The target is a carboxypeptidase regulatory-like domain-containing protein from Betaproteobacteria.

Target sequence: MNKKFLLPGLVIAAITFGSFATGARAGDGPIVHEAGGLSYVSGGVGEESLQRLREQVSEFNLKLVFAMASGEFLSNVRVAIADGKGKTLLEAISDGPWFLAKLPVGKYRVVATYAGKAIERSVAVDATALNTVDFRWEHE

Starting minibinder sequence: MSFEEFLEFISREVERIIQEYTETKQRMYRQINEEFIRMLRRAPDARSRVRAFEIFVRDANNVGKAPKNPKFRRLFEEILRRIQ

Structure prediction before any mutation:
């Protein structure tokens, strides 16, 4: 049987959350968090989670992608984002291969740690484009 | 086997197979299995069930290369036979 893994047209309708709403829709997709005035959301395990993140991506200017070099998705990745002076602005655990953040325009240092192994990247964000940064681990 | 018993069978087999994986992968496998079960319950016809299965196989490959695991291949063959 010819297996086509691209599944066009699977639309997860009616999921419109971009942030917490008191008393609103519990359990529906990734939850946007705020820490120190910064917004972030993570996920991407499963089609429903991934589609919800795709619908929200325009609200963010940084996308981190976590995978093994072999291409396997990762979760439980510790993320630390620091400004140009080395001050940590955000620390969080990604619950999937995608981590979306909205940061002020500027330069940052991102450290992602999976299974005790840290990868550091210098990143820049601007107001008009999503910057996508891949983190890949060779082995656990 | 009833439809509900079939769904329970899928979940038991996934749980049995994923014991050989890391805890992080086990959690991801449980998550995509829960999604697959929800999609099967909502599927109105065989075409929709097959589509749900294709998503499950793709996600399982992304989590831990499930199609390379003979235990998963046997489960996938059994699922495909029953959802058509």
């Amino acid at each position: 049987m010819n297996k086509k893994f691209l599944l066009p047209g699977l639309v997860i309708a009616a999921i419109t959350f971009g942030s917490f709403a008191t008393g609103a829709r519990a359990g529906d997709g990734p939850i946007v968090h705020e820490a120190g005035g910064l917004s972030y959301v993570s996920g991407g395990v499963g089609e429903e989670s991934l589609q919800r993140l795709r619908e929200q991506v325009s609200e963010f200017n940084l996308k981190l992608v976590f995978a093994m070099a072999s291409g396997e998705f990762l979760s439980n990745v510790r993320v630390a984002i620091a400004d140009g002076k080395g001050k940590t602005l955000l620390e969080a655990i990604s619950d999937g291969p995608w981590f979306l953040a909205k940061l002020p325009v500027g330069k940052y240092r991102v450290v992602a740690t999976y299974a005790g192994k840290a990868i550091e990247r210098s990143v820049a964000v601007d107001a008009t484009a999503l910057n996508t940064v891949d983190f890949r681990w060779e082995h656990e | 086997m009833s439809f509900e018993e079939f769904l329970e069978f899928i979940s038991r087999e996934v749980e049995r197979i994923i014991q050989e994986y890391t805890e992080t992968k086990q959690r991801m496998y449980r998550q995509i299995n829960e999604e697959f079960i929800r999609m099967l319950r909502r599927a109105p016809d065989a075409r929709s069930r097959v589509r749900a299965f294709e998503i499950f196989v793709r996600d399982a490959n992304n989590v831990g290369k499930a199609p390379k695991n003979p235990k998963f291949r046997r489960l996938f063959e059994e699922i495909l036979r029953r959802i058509q």

Every structure and every effect on binding described here comes from computation, not from an experiment.

Round 1 makes two edits to the binder, Arg58 to Ala and Lys65 to Thr. Arg58, on helix 3, forms a salt bridge with target Glu47. Lys65, in a loop, hydrogen-bonds to the backbone of target Ser70 and rests against Glu72. Here's the takeaway for this pair: predicted binding deteriorates sharply, and the starting design stays. The variant cannot be placed reliably on the target. Losing positive side chains beside glutamates is a plausible cause, though either edit could be responsible.

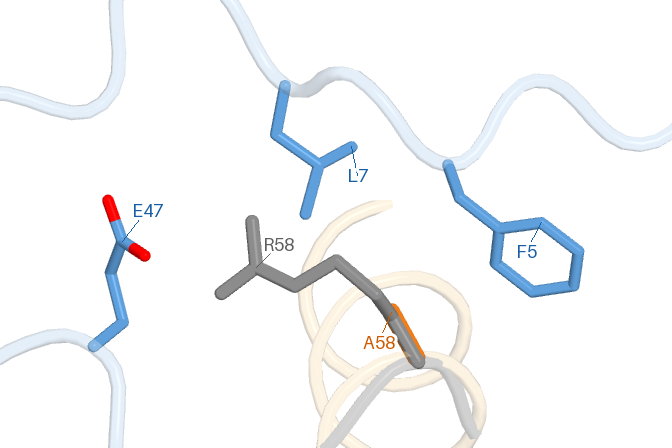
Arg58 to Ala, overlaid on the earlier pose, with the old side chain in gray, the new one in orange and target Phe5, Leu7 and Glu47 in blue. Here and below, any dashes link polar atoms that lie close in one sampled model; the text counts only contacts that most of the models share.

Round 2 tries Thr24 to Gly and Ile32 to Glu, both on helix 2. Thr24 touches target Ser75, and Ile32 lies against target Val45. Honestly, the double mutant looks like a big step backward in predicted binding, and it is dropped. No dependable binding arrangement emerges. Glycine may loosen the helix, and a carboxylate is probably a poor neighbor for a nonpolar valine.

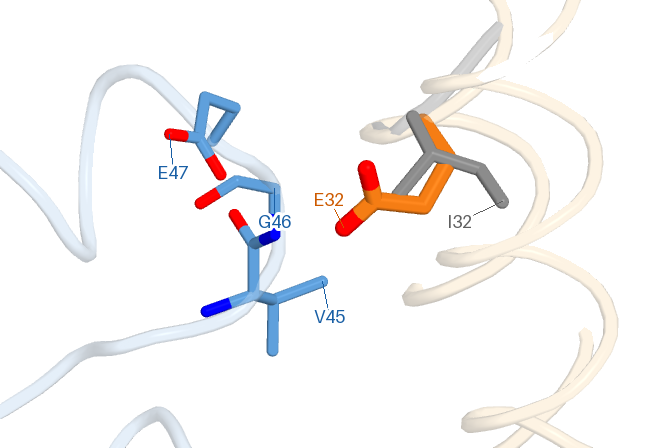
Ile32 to Glu, overlaid on the earlier pose, with target Val45, Gly46 and Glu47.

Round 3 changes Thr24 to Asn and Met39 to Arg on helix 2. Thr24 sits against target Ser75, while Met39 has no lasting target contact. Against the best design so far, the predicted advantage goes to the variant, and both edits are carried forward. Asn24 keeps the packing and hydrogen-bonds to both the backbone and side chain of Ser75, while Arg39 grazes target Glu47 and Glu48. The binder shifts, so its Asp59 meets target Gly46 and bonds to the Glu47 backbone, and its Glu35 loses backbone bonds to Glu47 and Glu48. The new hydrogen bonds may explain the gain, but neither edit is tested alone.

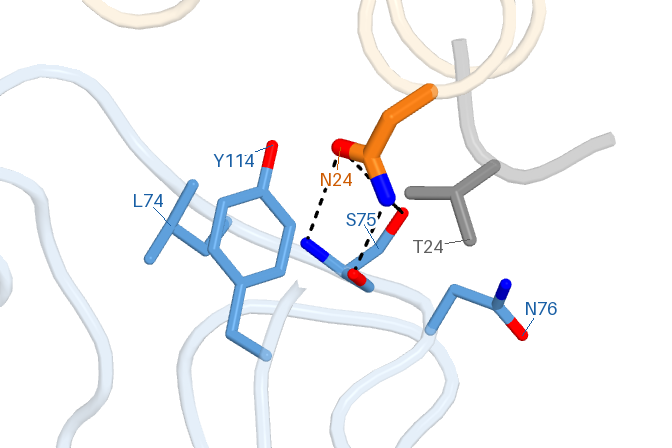
Thr24 to Asn, with target Leu74, Ser75, Asn76 and Tyr114.

Round 4 pairs Asn24 to Thr with Leu80 to Tyr. Asn24 is hydrogen-bonded to target Ser75, and Leu80, on helix 4, makes no regular contact. The takeaway is that modelled binding deteriorates greatly, so neither edit stays. Thr24 touches Ser75 without bonding to it, Tyr80 finds no partner, and the binder moves. Asparagine's longer polar reach may matter, although Tyr80 could also disturb the binder's fold.

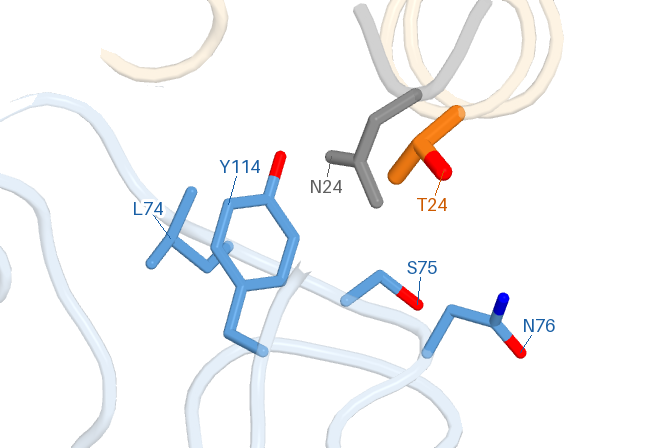
Asn24 to Thr, with target Leu74, Ser75, Asn76 and Tyr114.

Round 5 changes Thr22 to Ser, at a loop position that only brushes target Glu140. Honestly, this mutant looks like a wash in the prediction, and Thr22 stays. Serine brushes Glu140 just as lightly. The binder resettles, with its Asn24 packing against target Tyr114 instead of Ser75 and its Arg27 reaching target Asn76. Either small hydroxyl side chain seems to suit this peripheral spot.

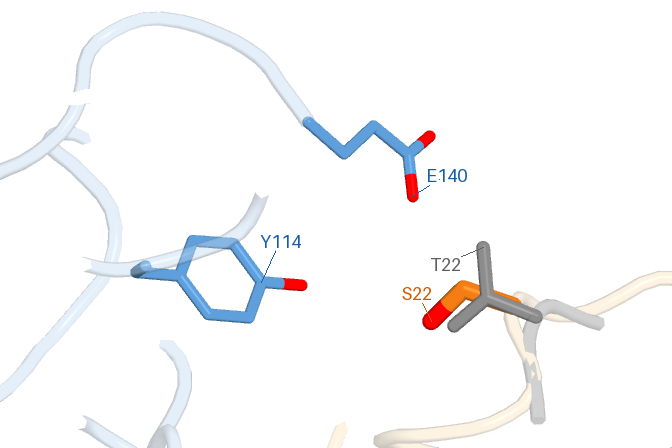
Thr22 to Ser, with target Tyr114 and Glu140.

Round 6 combines Glu35 to Gln on helix 2 with Val63 to Ala on helix 3. Glu35 sits near the like charge of target Glu48, and Val63 skims target Val45, Glu72 and Phe73. Versus the best design so far, computed binding favors the variant, and both edits are kept. Gln35 hydrogen-bonds to the backbones of target Val45 and Glu48 and nestles against Gly46 and Glu48. Ala63 still skims Glu72 and Phe73, while binder Asn24 loses its packing with Ser75. A neutral amide probably relieves repulsion while adding a hydrogen-bond donor, though Ala63 may contribute too.

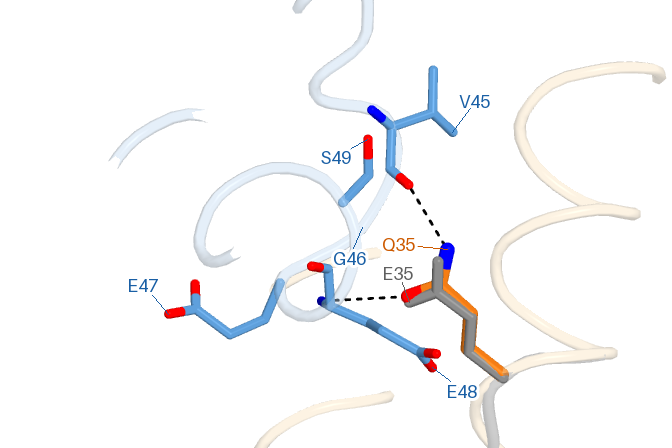
Glu35 to Gln, with the old binder overlaid on the new pose beside target Val45 through Ser49.

Round 7 changes Asp59 to Phe on helix 3. Asp59 touches target Gly46 and hydrogen-bonds to the backbone of Glu47, despite their like charges. Here's the takeaway: predicted binding deteriorates badly, and Asp59 stays. The ring contacts target Gly46, Glu47 and Leu50 but cannot make that bond. Binder Gln35 picks up a bond to the Glu47 backbone, while binder Arg58 loses its salt bridge. Nonpolar bulk appears to be a poor trade for a small hydrogen-bond acceptor.

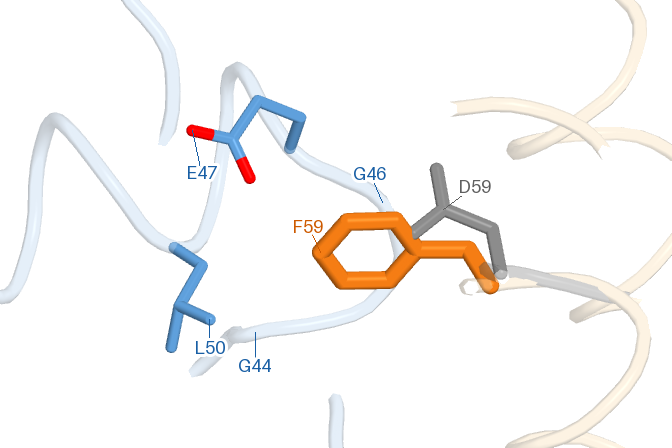
Asp59 to Phe, with target Gly44, Gly46, Glu47 and Leu50.

Round 8 tries Met28 to Val and Arg41 to Tyr on helix 2. Met28 lies across target Val45, Phe73, Leu74 and Ser75, while Arg41 has no steady partner on the target. This mutant looks like a long step backward in modelled binding, and it is discarded. Val28 reaches only Val45, and Tyr41 stays out of contact. The binder shifts, gaining some packing elsewhere, but its Gln35 lets go of target Gly46 and Glu48. Short, branched valine probably cannot span the patch that flexible methionine covers, though its effect is not isolated.

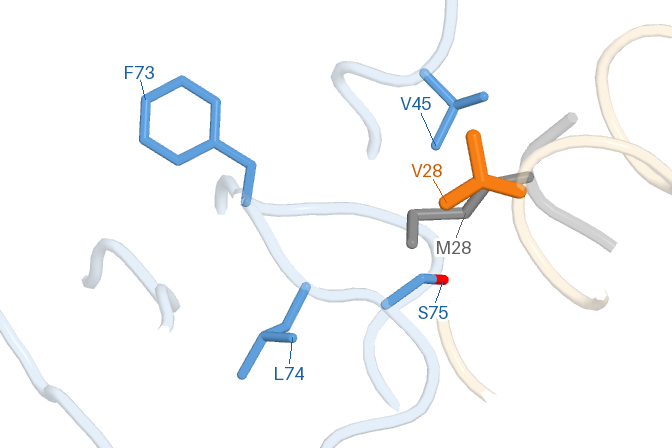
Met28 to Val, with target Val45, Phe73, Leu74 and Ser75.

Round 9 changes Lys65 to Leu, where the loop lysine currently leans on target Glu72. In predicted binding, the advantage goes to the best design so far, which stands. Leucine makes no lasting contact with the target, suggesting that this acidic neighbor is better served by lysine's length and positive charge.

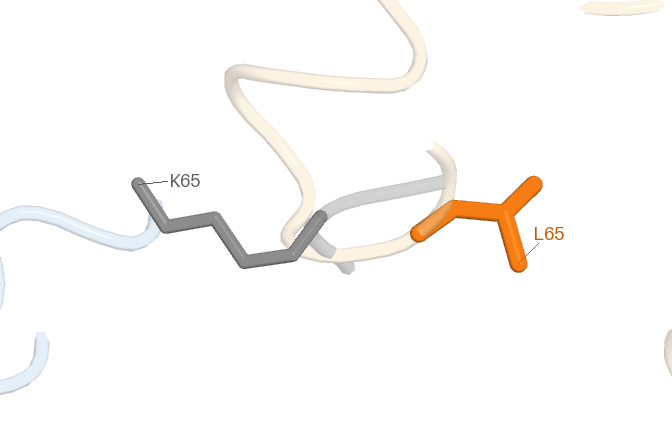
Lys65 to Leu, with the old binder overlaid on the new pose and no target residue near enough to draw.

Round 10 combines Asn62 to Met with Lys65 to Leu. Asn62, on helix 3, packs against target Phe73 and shares a backbone-to-backbone hydrogen bond with it, while Lys65 touches target Glu72. The takeaway for this pair is that computed binding deteriorates severely, and both edits are dropped. Met62 preserves the Phe73 interactions, but Leu65 loses contact, the binder moves, and its Gln35 loses the bond to target Glu48. The fall exceeds that for Leu65 alone, so Met62 probably adds a cost that its own contacts do not explain.

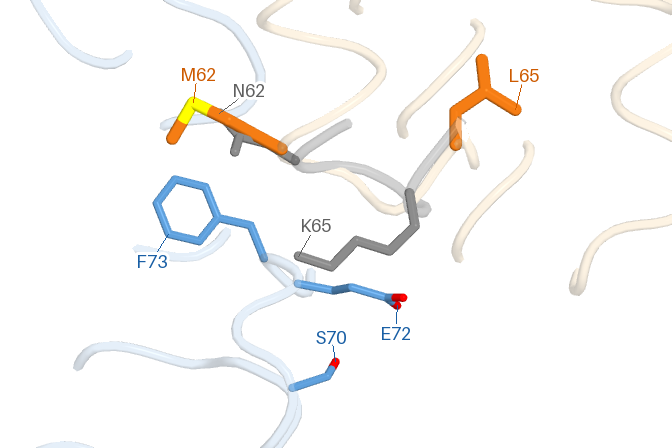
Asn62 to Met and Lys65 to Leu, with target Ser70, Glu72 and Phe73.

Round 11 changes Val57 to Arg, at a helix 3 position with no regular target contact. Honestly, the prediction looks like a wash, and Val57 stays. Arginine does not engage the target either. Binder Gln35 loses its bond to the target Glu48 backbone, which suggests that this bond alone is not decisive.

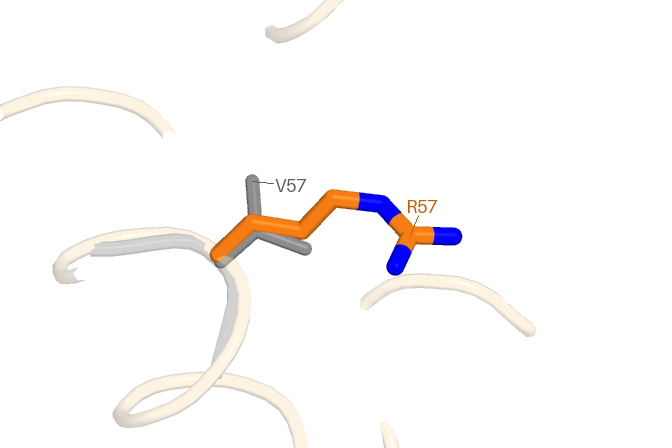
Val57 to Arg, with no target residue near enough to draw.

Round 12 tries Arg42 to Tyr and Asn62 to Thr. Arg42, on helix 2, has no stable contact, while Asn62 has its packing and backbone bond with target Phe73. Head to head, predicted binding favors the best design so far, so neither edit is kept. Tyr42 gains no partner, and Thr62 keeps the backbone bond but loses the packing. Binder Gln35 also loosens its hold on target Gly46 and Glu48. Threonine may fit Phe73 less well, although the edit at 42 could share the blame.

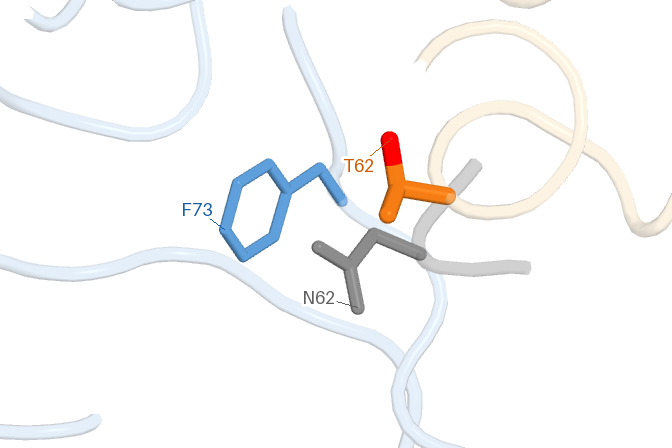
Asn62 to Thr, with target Phe73.

Round 13 changes Glu34 to Trp and Arg39 to Glu on helix 2. Glu34 makes no consistent contact, and Arg39 grazes target Glu47 and Glu48. Here's the takeaway: binding is expected to deteriorate, and the pair is set aside. Trp34 just brushes target Met1, Glu39 puts negative charge near Glu48, and binder Gln35 loses its contacts with Gly46 and Glu48. Repulsion from this acidic stretch is a likely reason, though a cost from tryptophan cannot be excluded.

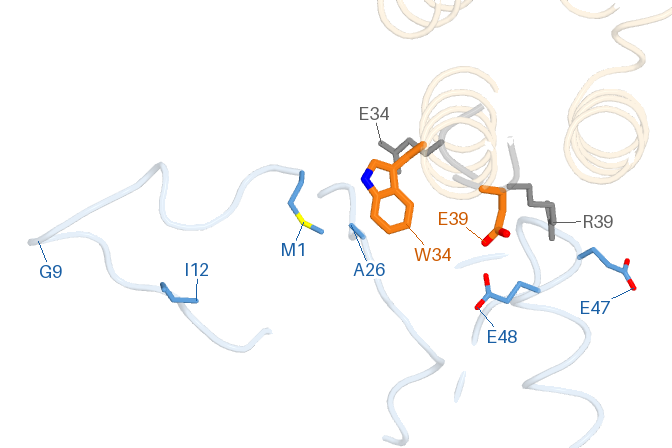
Glu34 to Trp and Arg39 to Glu, with target residues including Met1, Glu47 and Glu48.

Round 14 changes Lys25 to Arg on helix 2. The lysine forms salt bridges with target Glu72 and Glu140. Honestly, this mutant looks like an improvement in predicted binding, and it becomes the best design so far. Arg25 keeps the Glu140 bridge, packs against Glu72 in place of bridging to it, and adds a hydrogen bond to the backbone of target Phe73. Arginine's broad guanidinium group probably helps by serving a carboxylate and a backbone carbonyl at once.

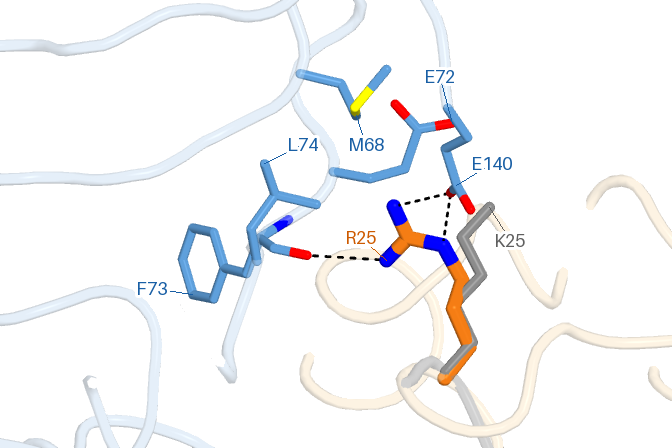
Lys25 to Arg, with target Met68, Glu72, Phe73, Leu74 and Glu140.

Round 15 pairs Arg25 to Glu with Lys65 to Arg. Arg25 engages target Glu72, Phe73 and Glu140, while Lys65 touches Glu72 and bonds to the target Ser70 backbone. The computed comparison gives a large advantage to the best design so far, which stays. The variant has no trustworthy placement on the target. Reversing a charge beside two glutamates is the likelier cause, but Arg65 is not tested separately.

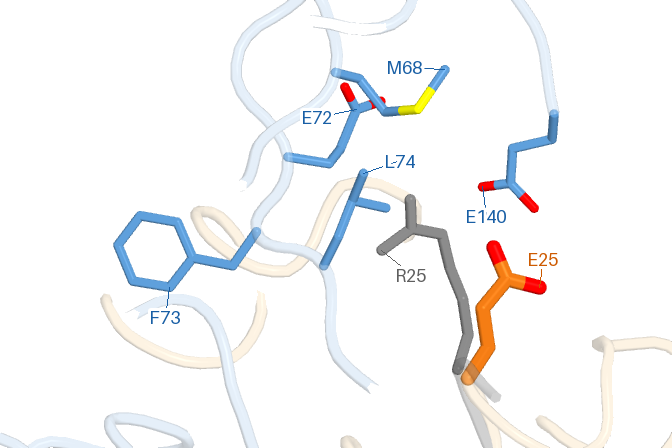
Arg25 to Glu, overlaid on the earlier pose, with target Met68, Glu72, Phe73, Leu74 and Glu140.

Round 16 changes Asp59 to Tyr. Asp59 now lies against target Gly46 and Glu47 and bonds to the Glu47 backbone. The takeaway is that predicted binding deteriorates steeply, and the edit is rejected. Tyrosine keeps the packing and removes the like-charge pairing, but loses the hydrogen bond. Phenylalanine loses it too, suggesting that a compact acceptor here is worth more than relief from repulsion.

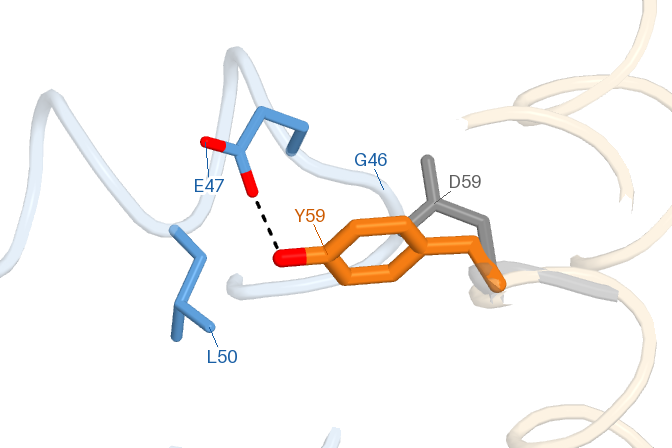
Asp59 to Tyr, with target Gly46, Glu47 and Leu50.

Round 17 combines Asp59 to Tyr with Lys65 to His. Asp59 contacts target Gly46 and Glu47, and Lys65 contacts target Ser70 and Glu72. In the prediction, this mutant looks like a major step backward, and it is not kept. No reliable complex emerges from which to read contacts. Tyr59 is already costly alone, and a shorter, mostly neutral histidine may weaken the loop's contacts as well.

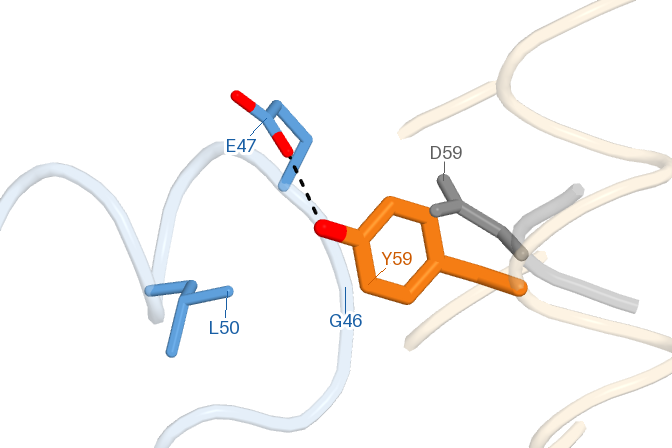
Asp59 to Tyr in the double mutant, with target Gly46, Glu47 and Leu50.

The best design overall comes from round 14 and carries Thr24 to Asn, Lys25 to Arg, Glu35 to Gln, Met39 to Arg and Val63 to Ala. It is predicted to bind far better than the start, and its interface is modelled with confidence.

Final sequence: MSFEEFLEFISREVERIIQEYTENRQRMYRQINEQFIRRLRRAPDARSRVRAFEIFVRDANNAGKAPKNPKFRRLFEEILRRIQ

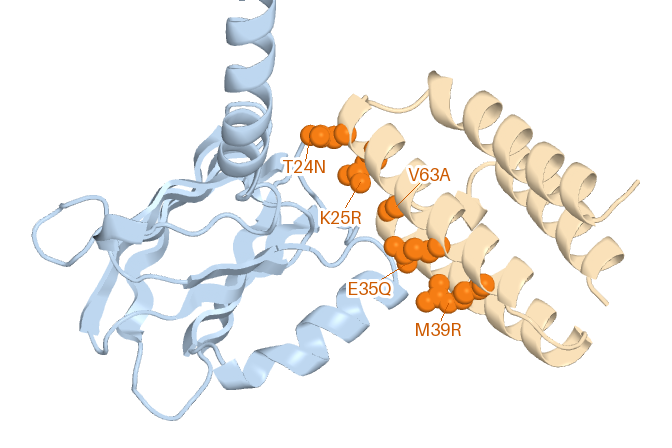
The whole final complex, with the target in pale blue, the binder in pale orange and the side chains that differ from the start as orange spheres.

The predictions favor a binder with a nonpolar center flanked by polar side chains that reach the target's backbone and glutamates. In the center, long, flexible Met28 spans target Val45 and Phe73 through Ser75, while binder Gln31 and Ile32 also cover Val45.

Along target Gly46 to Glu48, the favored binder has a neutral amide at 35 and a small acceptor, aspartate, at 59. Its Arg38 and Arg58 pair with the glutamates, and its Ile55 rests against Glu47. On the other flank, it has Asn24 bonding to target Asn76, Arg25 linking target Phe73 and Glu140, Asn62 against Phe73, and Lys65 reaching target Ser70 and Glu72. Single edits support the choices at 25, 59 and 65, while the rest depend on paired edits or modelled contacts alone.

The predictions argue against aromatic rings at binder position 59 and leucine at 65. Less certainly, they disfavor glutamate at 25, 32, 35 or 39, shorter side chains at 24, 28 or 58, and methionine or threonine at 62.